The target was an Lrp/AsnC family transcriptional regulator from the DPANN group, possibly a single domain of it.

Target sequence: MLLNKSAMVMCGCITMKAYVQVSLDSAREKEVLEKLQSLPEVIDVHILFGEWDMIAKIDLPNPEELGSFVIDKIRSLPGVKLTSTMVIAK

Starting nanobody, numbered sequentially along the chain: QVQLVESGGGLVQAGGSLRLSCAASGFTSDDYKMHWYRQAPGKEREWVAAIYWRSGRTHYADSVKGRFTISRDNAKNTVYLQMNSLKPEDTAVYYCNVRPIGDEPYSPNYWGQGTQVTVSS

Backbone model:
């Protein structure tokens, strides 16, 4: 097991998954979808019907970096009005 | 567990091409988001390209759009980065990264050891 250098180097940090709901203040769903999908930390994104316009599943090391990511990389996107973050329990 | 083996790096003249490979094994999830990153000396690691394994959807950093193509071969569990019109600014160690898309609250974030790409002027 420890003889495999690739497994030792390739075993990255354990990361946490969270959902971020996104509402838009304009009809920019396609642009925002593409931008979110391009972010390495965003591992899945869906357009929704209802109160929220989109939901993103994100993968980050800890709650502090999650908060910073949402502010700096999601809320900063043109057209994003509100976000709501939920950490996955199970 | 996921294991990643990178290859294809080397020395190439500006304007040339290289194809990087990242062979992956040990997948236990149905879907993955796979990435290439690069890190030049004295710089922070930067994201280059991504592919969603199941859908095949691809995304690129602005600096490489139109020159680099990420692709996959499902039969070989391998992701490729075709790099065309290479510039000296593309010189870096290139890393493969795999992130499972599953519903588990925590999962490993897997990285390869990197392969050196050097573009001479």
């Amino acid at each position: 097991m420890l003889l495999n250098k690739s497994a030792m180097v390739m075993c990255g940090c354990i990361t946490m998954k969270a959902y971020v709901q996104v509402s838009l203040d304009s009809a920019r769903e396609k642009e925002v979808l593409e931008k979110l999908q391009s972010l390495p930390e965003v591992i899945d994104v869906h357009i929704l019907f209802g109160e929220w316009d989109m939901i993103a599943k994100i993968d980050l090391p800890n709650p502090e970096e999650l908060g910073s990511f949402v502010i700096d990389k999601i809320r900063s996107l043109p057209g994003v009005k509100l976000t709501s973050t939920m950490v996955i329990a199970k | 567990q996921v294991q990643l083996v990178e290859s294809g790096g080397g020395l190439v003249q500006a304007g040339g091409s290289l194809r990087l490979s990242c062979a992956a094994s040990g997948f236990t999830s149905d879907d993955y988001k796979m990435h290439w990153y690069r890190q030049a000396p004295g710089k922070e690691r930067e994201w280059v390209a991504a592919i969603y394994w199941r859908s095949g959807r691809t995304h690129y950093a602005d600096s490489v759009k139109g020159r680099f193509t990420i692709s996959r071969d499902n039969a070989k569990n391998t992701v490729y980065l075709q790099m065309n019109s290479l510039k000296p600014e593309d010189t870096a160690v290139y890393y493969c990264n795999v992130r499972p898309i599953g519903d588990e609250p925590y999962s490993p974030n897997y990285w390869g050891q990197g392969t050196q790409v050097t573009v001479s002027s």

All structures and outcomes here came from model predictions, and none was measured in an experiment.

The first design changed the nanobody's asparagine 109 to aspartate, which left predicted affinity about the same. This CDR3 residue kept its backbone hydrogen bond with target Cys13 and its packing on Thr15, although a bond with Gly12 disappeared, as did hydrogen bonds from binder His35 and Pro100. Backbone pairing can often accommodate a similarly shaped side chain. The starting nanobody remained the working design.

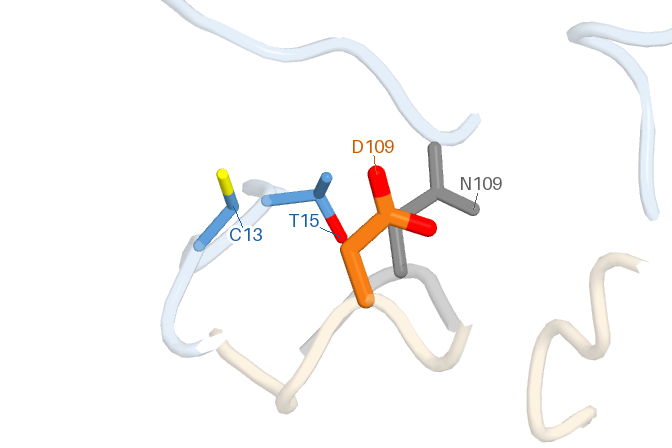
Asparagine 109 to aspartate beside target Cys13 and Thr15, with the old side chain gray, the new one orange and target residues blue. Throughout, dashed lines are the polar contacts of just the one model drawn; only those that persist from model to model count as bonds in the text.

Changing arginine 99 to glycine, also in CDR3, was strongly disfavored by the calculation. The arginine had packed against target Ile43 and hydrogen-bonded to the backbone of Asp59. Glycine has no side chain to do either, and the model could no longer place the nanobody reliably.

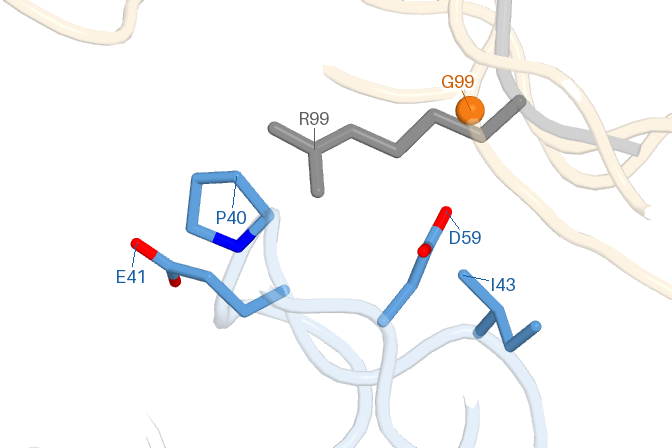
Arginine 99 to glycine, laid onto the earlier pose, with target Pro40, Glu41, Ile43 and Asp59.

Mutating arginine 99 to leucine was predicted to weaken binding greatly. Again no dependable binding mode emerged. Leucine offers a hydrophobic surface but lacks arginine's reach, charge and hydrogen-bond donors, so packing alone was apparently insufficient. Arg99 stayed.

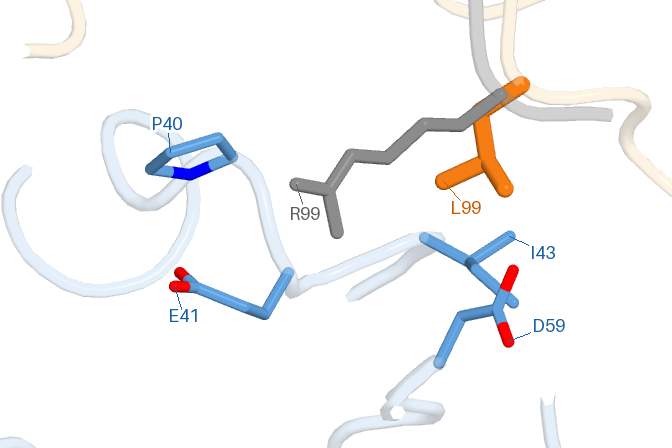
Arginine 99 to leucine, with target Pro40, Glu41, Ile43 and Asp59.

The next design combined histidine 35 to tyrosine, arginine 57 to threonine and asparagine 109 to aspartate, and predicted affinity increased. In CDR1, Tyr35 packed on target Pro40 and bonded to its backbone, as histidine had. In CDR2, Thr57 gave up arginine's marginal contact with target Gln37, while Asp109 lost the bond with Gly12 but added packing on Cys13. Binder Glu104 gained a salt bridge with target Lys17, though binder Lys33 and Tyr52 lost bonds to Gln37, and Arg99 its packing on Ile43.

Since Asp109 alone had been neutral, the gain probably involved the other mutations, but neither could be singled out. All three entered the working design.

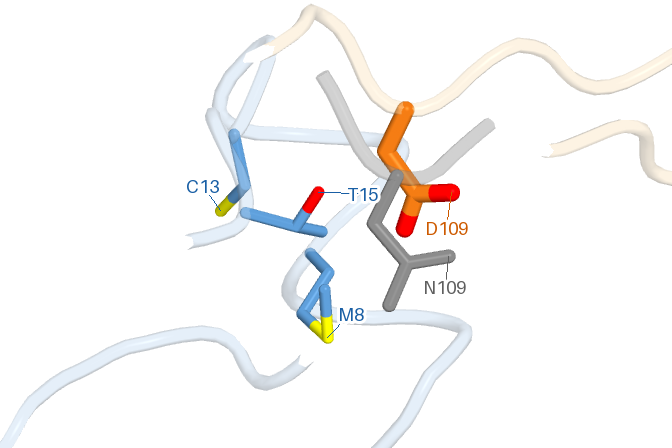
Asparagine 109 to aspartate, with target Met8, Cys13 and Thr15.

Replacing arginine 99 with glutamate was computed to be highly unfavorable. The complex became too uncertain to read contacts from. Glutamate could not donate arginine's hydrogen bond to the backbone of target Asp59, and it would bring negative charge near that residue and Glu41. Together, the substitutions at 99 suggested a need for a long, positively charged donor.

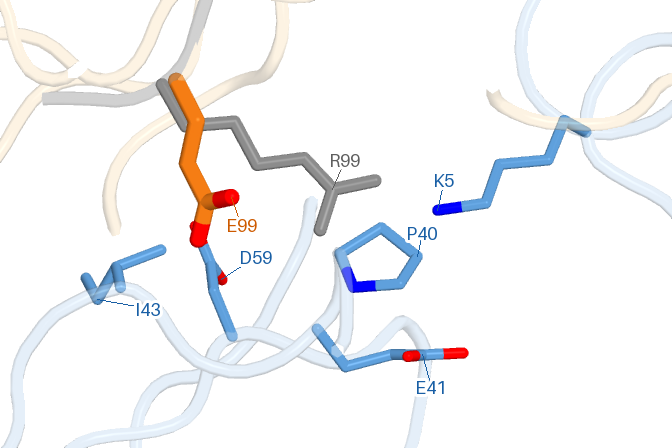
Arginine 99 to glutamate, laid onto the earlier pose, with target Lys5, Pro40, Glu41, Ile43 and Asp59.

The mutation of serine 107 to tryptophan was expected to hurt binding. This CDR3 position still paired with the backbone of target Thr15, but the hydrogen bond from serine's side chain was gone. The large indole made no packing contact in return and may have been awkward to fit beside the target strand. Contacts gained elsewhere, including binder Arg99 on target Ile43, did not compensate, and serine was retained.

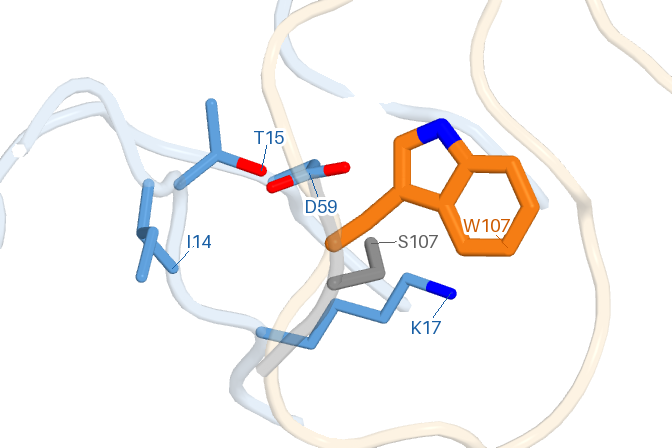
Serine 107 to tryptophan, with target Ile14, Thr15, Lys17 and Asp59.

Predicted affinity decreased when isoleucine 101 was changed to glycine. The isoleucine had bonded to target Lys57 through its backbone, which glycine could in principle also do, yet the variant had no well-defined placement. A branched side chain restricts backbone motion, so its removal may have left CDR3 too flexible. The mutation was dropped.

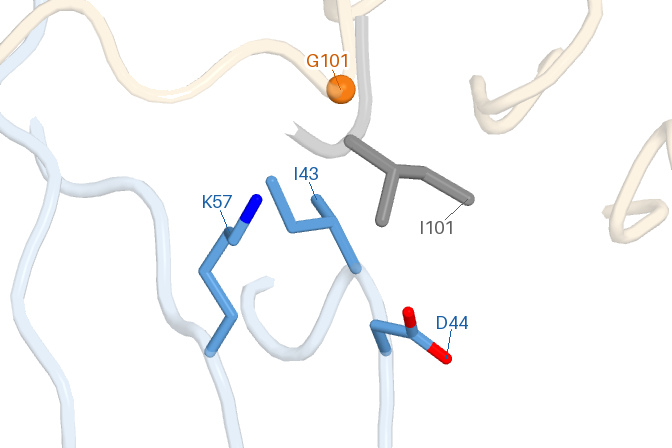
Isoleucine 101 to glycine, with target Ile43, Asp44 and Lys57.

Another design joined tyrosine 35 to histidine, proline 100 to leucine and aspartate 109 to serine, a set the calculation heavily disfavored. The original residues had contacted target Pro40, Lys17 and the Cys13–Thr15 stretch, respectively. With three sites altered and no trustworthy model of the complex, the loss could not be assigned to any one of them. The working design stood.

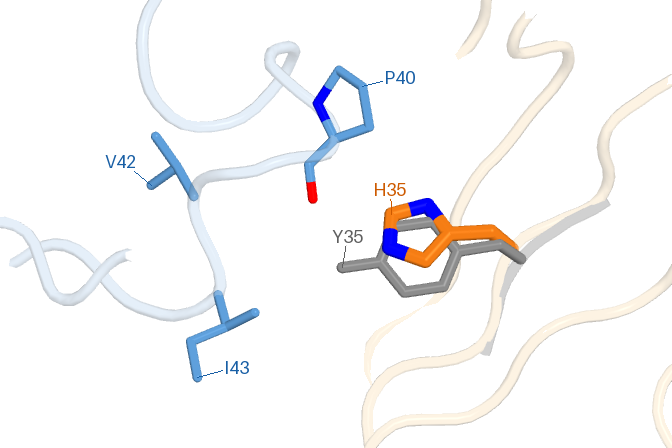
Tyrosine 35 to histidine, laid onto the earlier pose, with target Pro40, Val42 and Ile43.

Changing serine 107 to valine made no appreciable difference to predicted binding. Valine preserved the backbone pairing with target Thr15 and traded serine's side-chain hydrogen bond for packing on Lys17, while binder Tyr52 regained its contacts with target Gln37. Because valine also lacked the hydroxyl, tryptophan's penalty more likely reflected bulk. Ser107 remained.

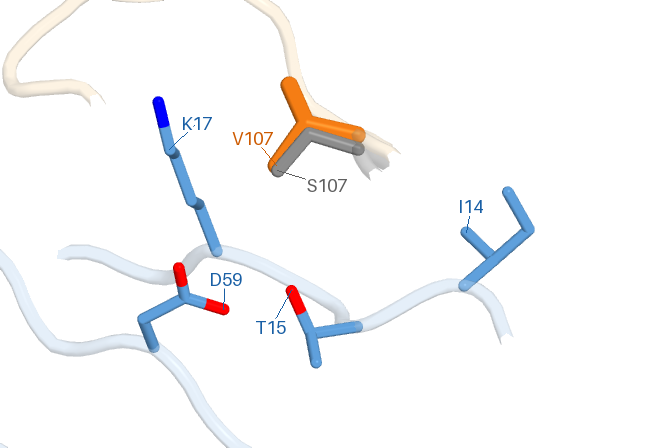
Serine 107 to valine, with target Ile14, Thr15, Lys17 and Asp59.

Mutating tyrosine 106 to arginine was computed to be roughly neutral. Both side chains lay against target Ile14 and Met16, and binder Lys33 and Tyr52 picked up bonds to target Gln37. Arginine's long hydrocarbon stem could evidently cover this nonpolar patch in place of a ring. The mutation was not adopted.

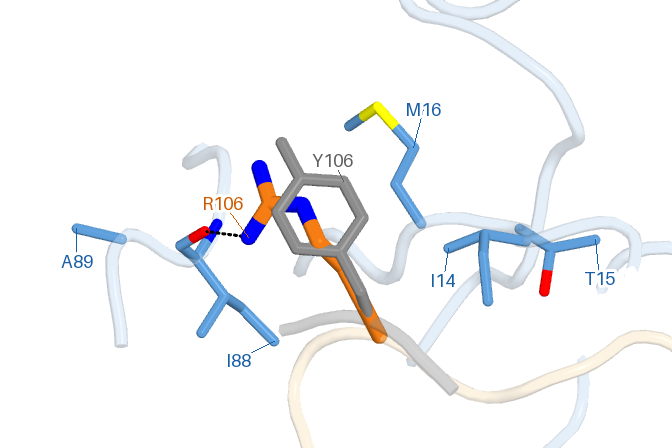
Tyrosine 106 to arginine, with target Ile14, Thr15, Met16, Ile88 and Ala89.

Tyrosine 35 to isoleucine, glutamate 104 to histidine and serine 107 to arginine were then made together, and predicted affinity fell sharply. No convincing arrangement of the complex remained. The mutations removed the side chain bonding to target Pro40, the acid paired with Lys17 and the small residue beside Thr15. Arg107 might also have repelled Lys17, but the causes could not be separated, and none of the mutations was kept.

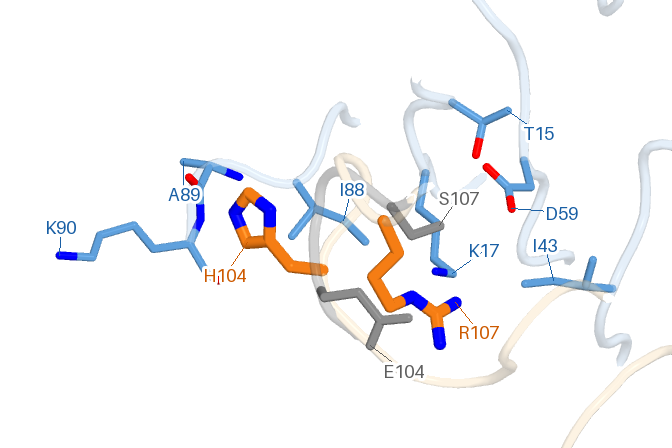
Serine 107 to arginine and glutamate 104 to histidine, laid onto the earlier pose, with target Thr15, Lys17, Ile43, Asp59 and Ile88 to Lys90.

On its own, proline 100 to leucine was predicted to strengthen binding. The residue's only contact, before and after, was a backbone hydrogen bond to target Lys17. However, neighboring Arg99 formed a salt bridge with target Asp59, and binder Tyr52 re-engaged Gln37, while binder Lys33 lost its packing on Ile43. Removing proline's ring may have let CDR3 settle more comfortably. Leu100 joined the working design, showing that a useful mutation could be hidden within an unfavorable combination.

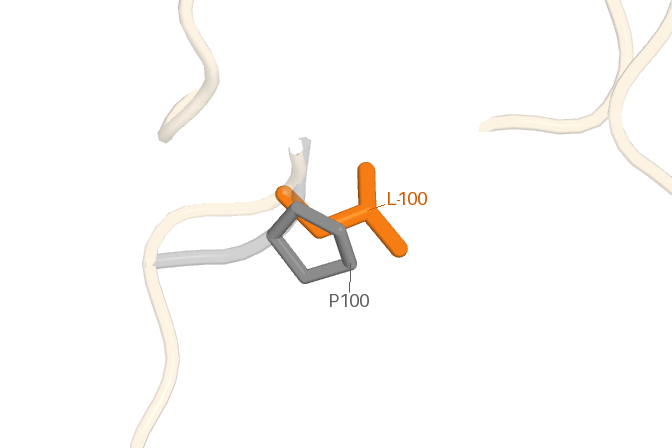
Proline 100 to leucine, with no target residue close enough to be drawn.

The calculation favored changing tyrosine 110 to isoleucine. Neither residue made a persistent contact with the target, so the interface did not explain the gain. An effect on the shape of CDR3 was one possibility. Ile110 was carried forward.

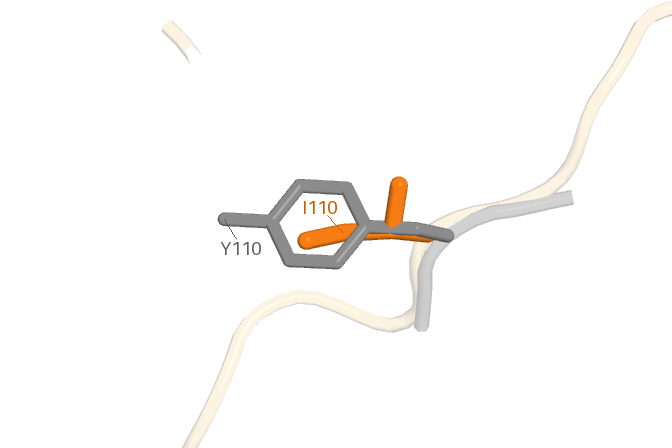
Tyrosine 110 to isoleucine, with no target residue close enough to be drawn.

Shortening glutamate 104 to aspartate left predicted affinity essentially level. By this stage the glutamate only grazed target Lys17, and aspartate bonded to that lysine through its backbone. With the charge conserved and little side-chain contact at stake, length seemed unimportant. Glu104 stayed.

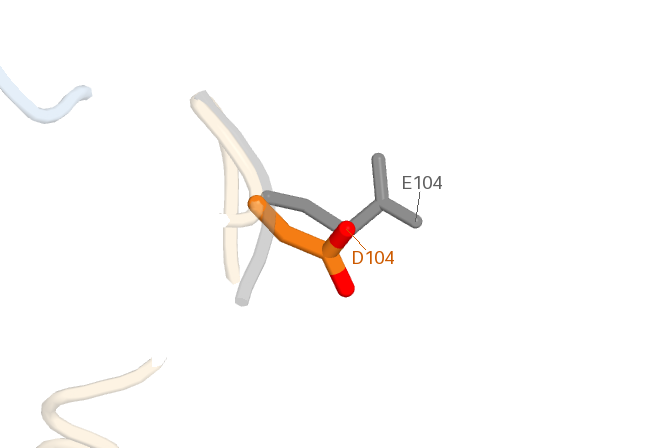
Glutamate 104 to aspartate, with no target residue close enough to be drawn.

The mutation of glycine 102 to asparagine was expected to help binding. Glycine had only brushed target Lys57, whereas asparagine bonded to it through the backbone and reached Lys17 with its side chain. An amide oxygen is a good acceptor for lysine, which plausibly outweighed the loss of binder Leu100's bond to Lys17. Asn102 became part of the working design.

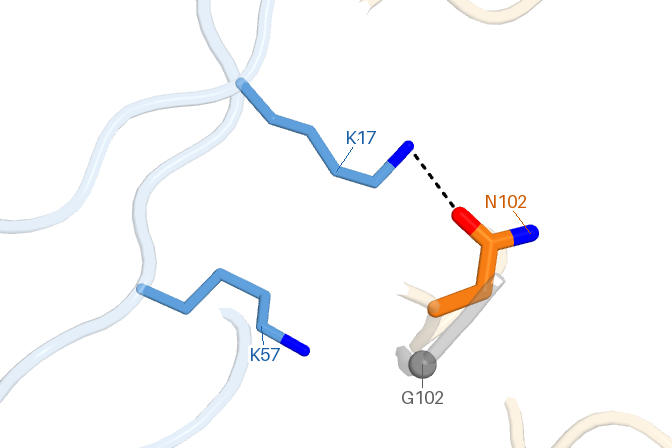
Glycine 102 to asparagine, with target Lys17 and Lys57.

Changing tyrosine 52 to leucine, in CDR2, was computed to be unfavorable. Tyrosine had hydrogen-bonded to the backbone of target Gln37 and Val42 while packing on Gln37 and Ile43. Leucine, shorter and without a hydroxyl, kept just a faint contact with Ile43. A new bond from binder His59 to target Gln37 apparently could not make up the loss, and Tyr52 was retained.

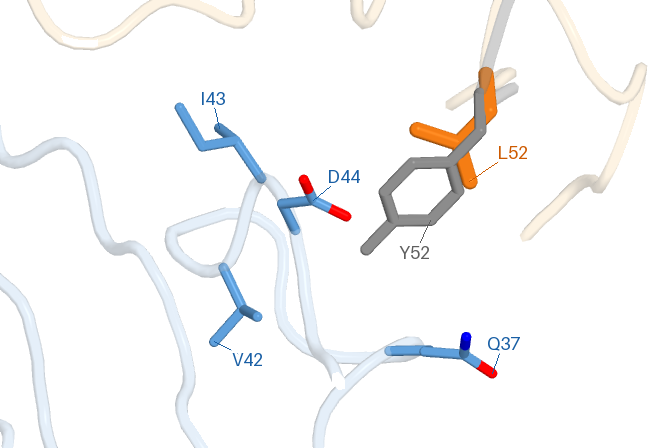
Tyrosine 52 to leucine, with target Gln37, Val42, Ile43 and Asp44.

The best design overall carried Tyr35, Thr57, Leu100, Asn102, Asp109 and Ile110. It was predicted to bind far more strongly than the starting nanobody, with a confidently modelled interface.

Final sequence: QVQLVESGGGLVQAGGSLRLSCAASGFTSDDYKMYWYRQAPGKEREWVAAIYWRSGTTHYADSVKGRFTISRDNAKNTVYLQMNSLKPEDTAVYYCNVRLINDEPYSPDIWGQGTQVTVSS

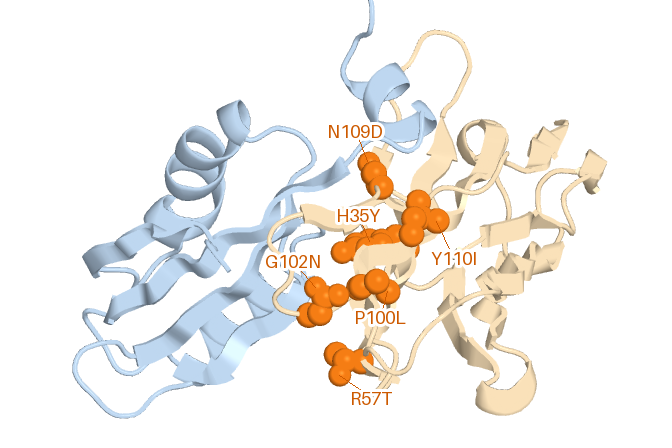
The final complex, with the target pale blue, the binder pale orange and the side chains that differ from the start as orange spheres.

Overall, the predictions favored a binder that engaged two areas of this target. Along target Gln37 to Ile43, exposed backbone suited hydrogen-bond donors, supplied by binder Lys33, Tyr35 and Tyr52, with the rings of Tyr35 and Trp47 packing on target Pro40. Along target Cys13 to Lys17, CDR3 paired backbone to backbone through positions 105, 107 and 109. There the model preferred a small residue at 107 and accepted either tyrosine or arginine at 106.

Between these areas, the calculations favored arginine at 99 beside target Asp59 and isoleucine at 101 against Ile43 and Asp44. Target Lys17 and Lys57 suited acceptors and acids such as binder Asn102 and Asp103. Leu100 and Ile110 were also favored, probably for indirect reasons. The predictions argued against replacing Arg99, putting glycine at 101, adding tryptophan's bulk at 107, or exchanging Tyr52 for a purely aliphatic side chain.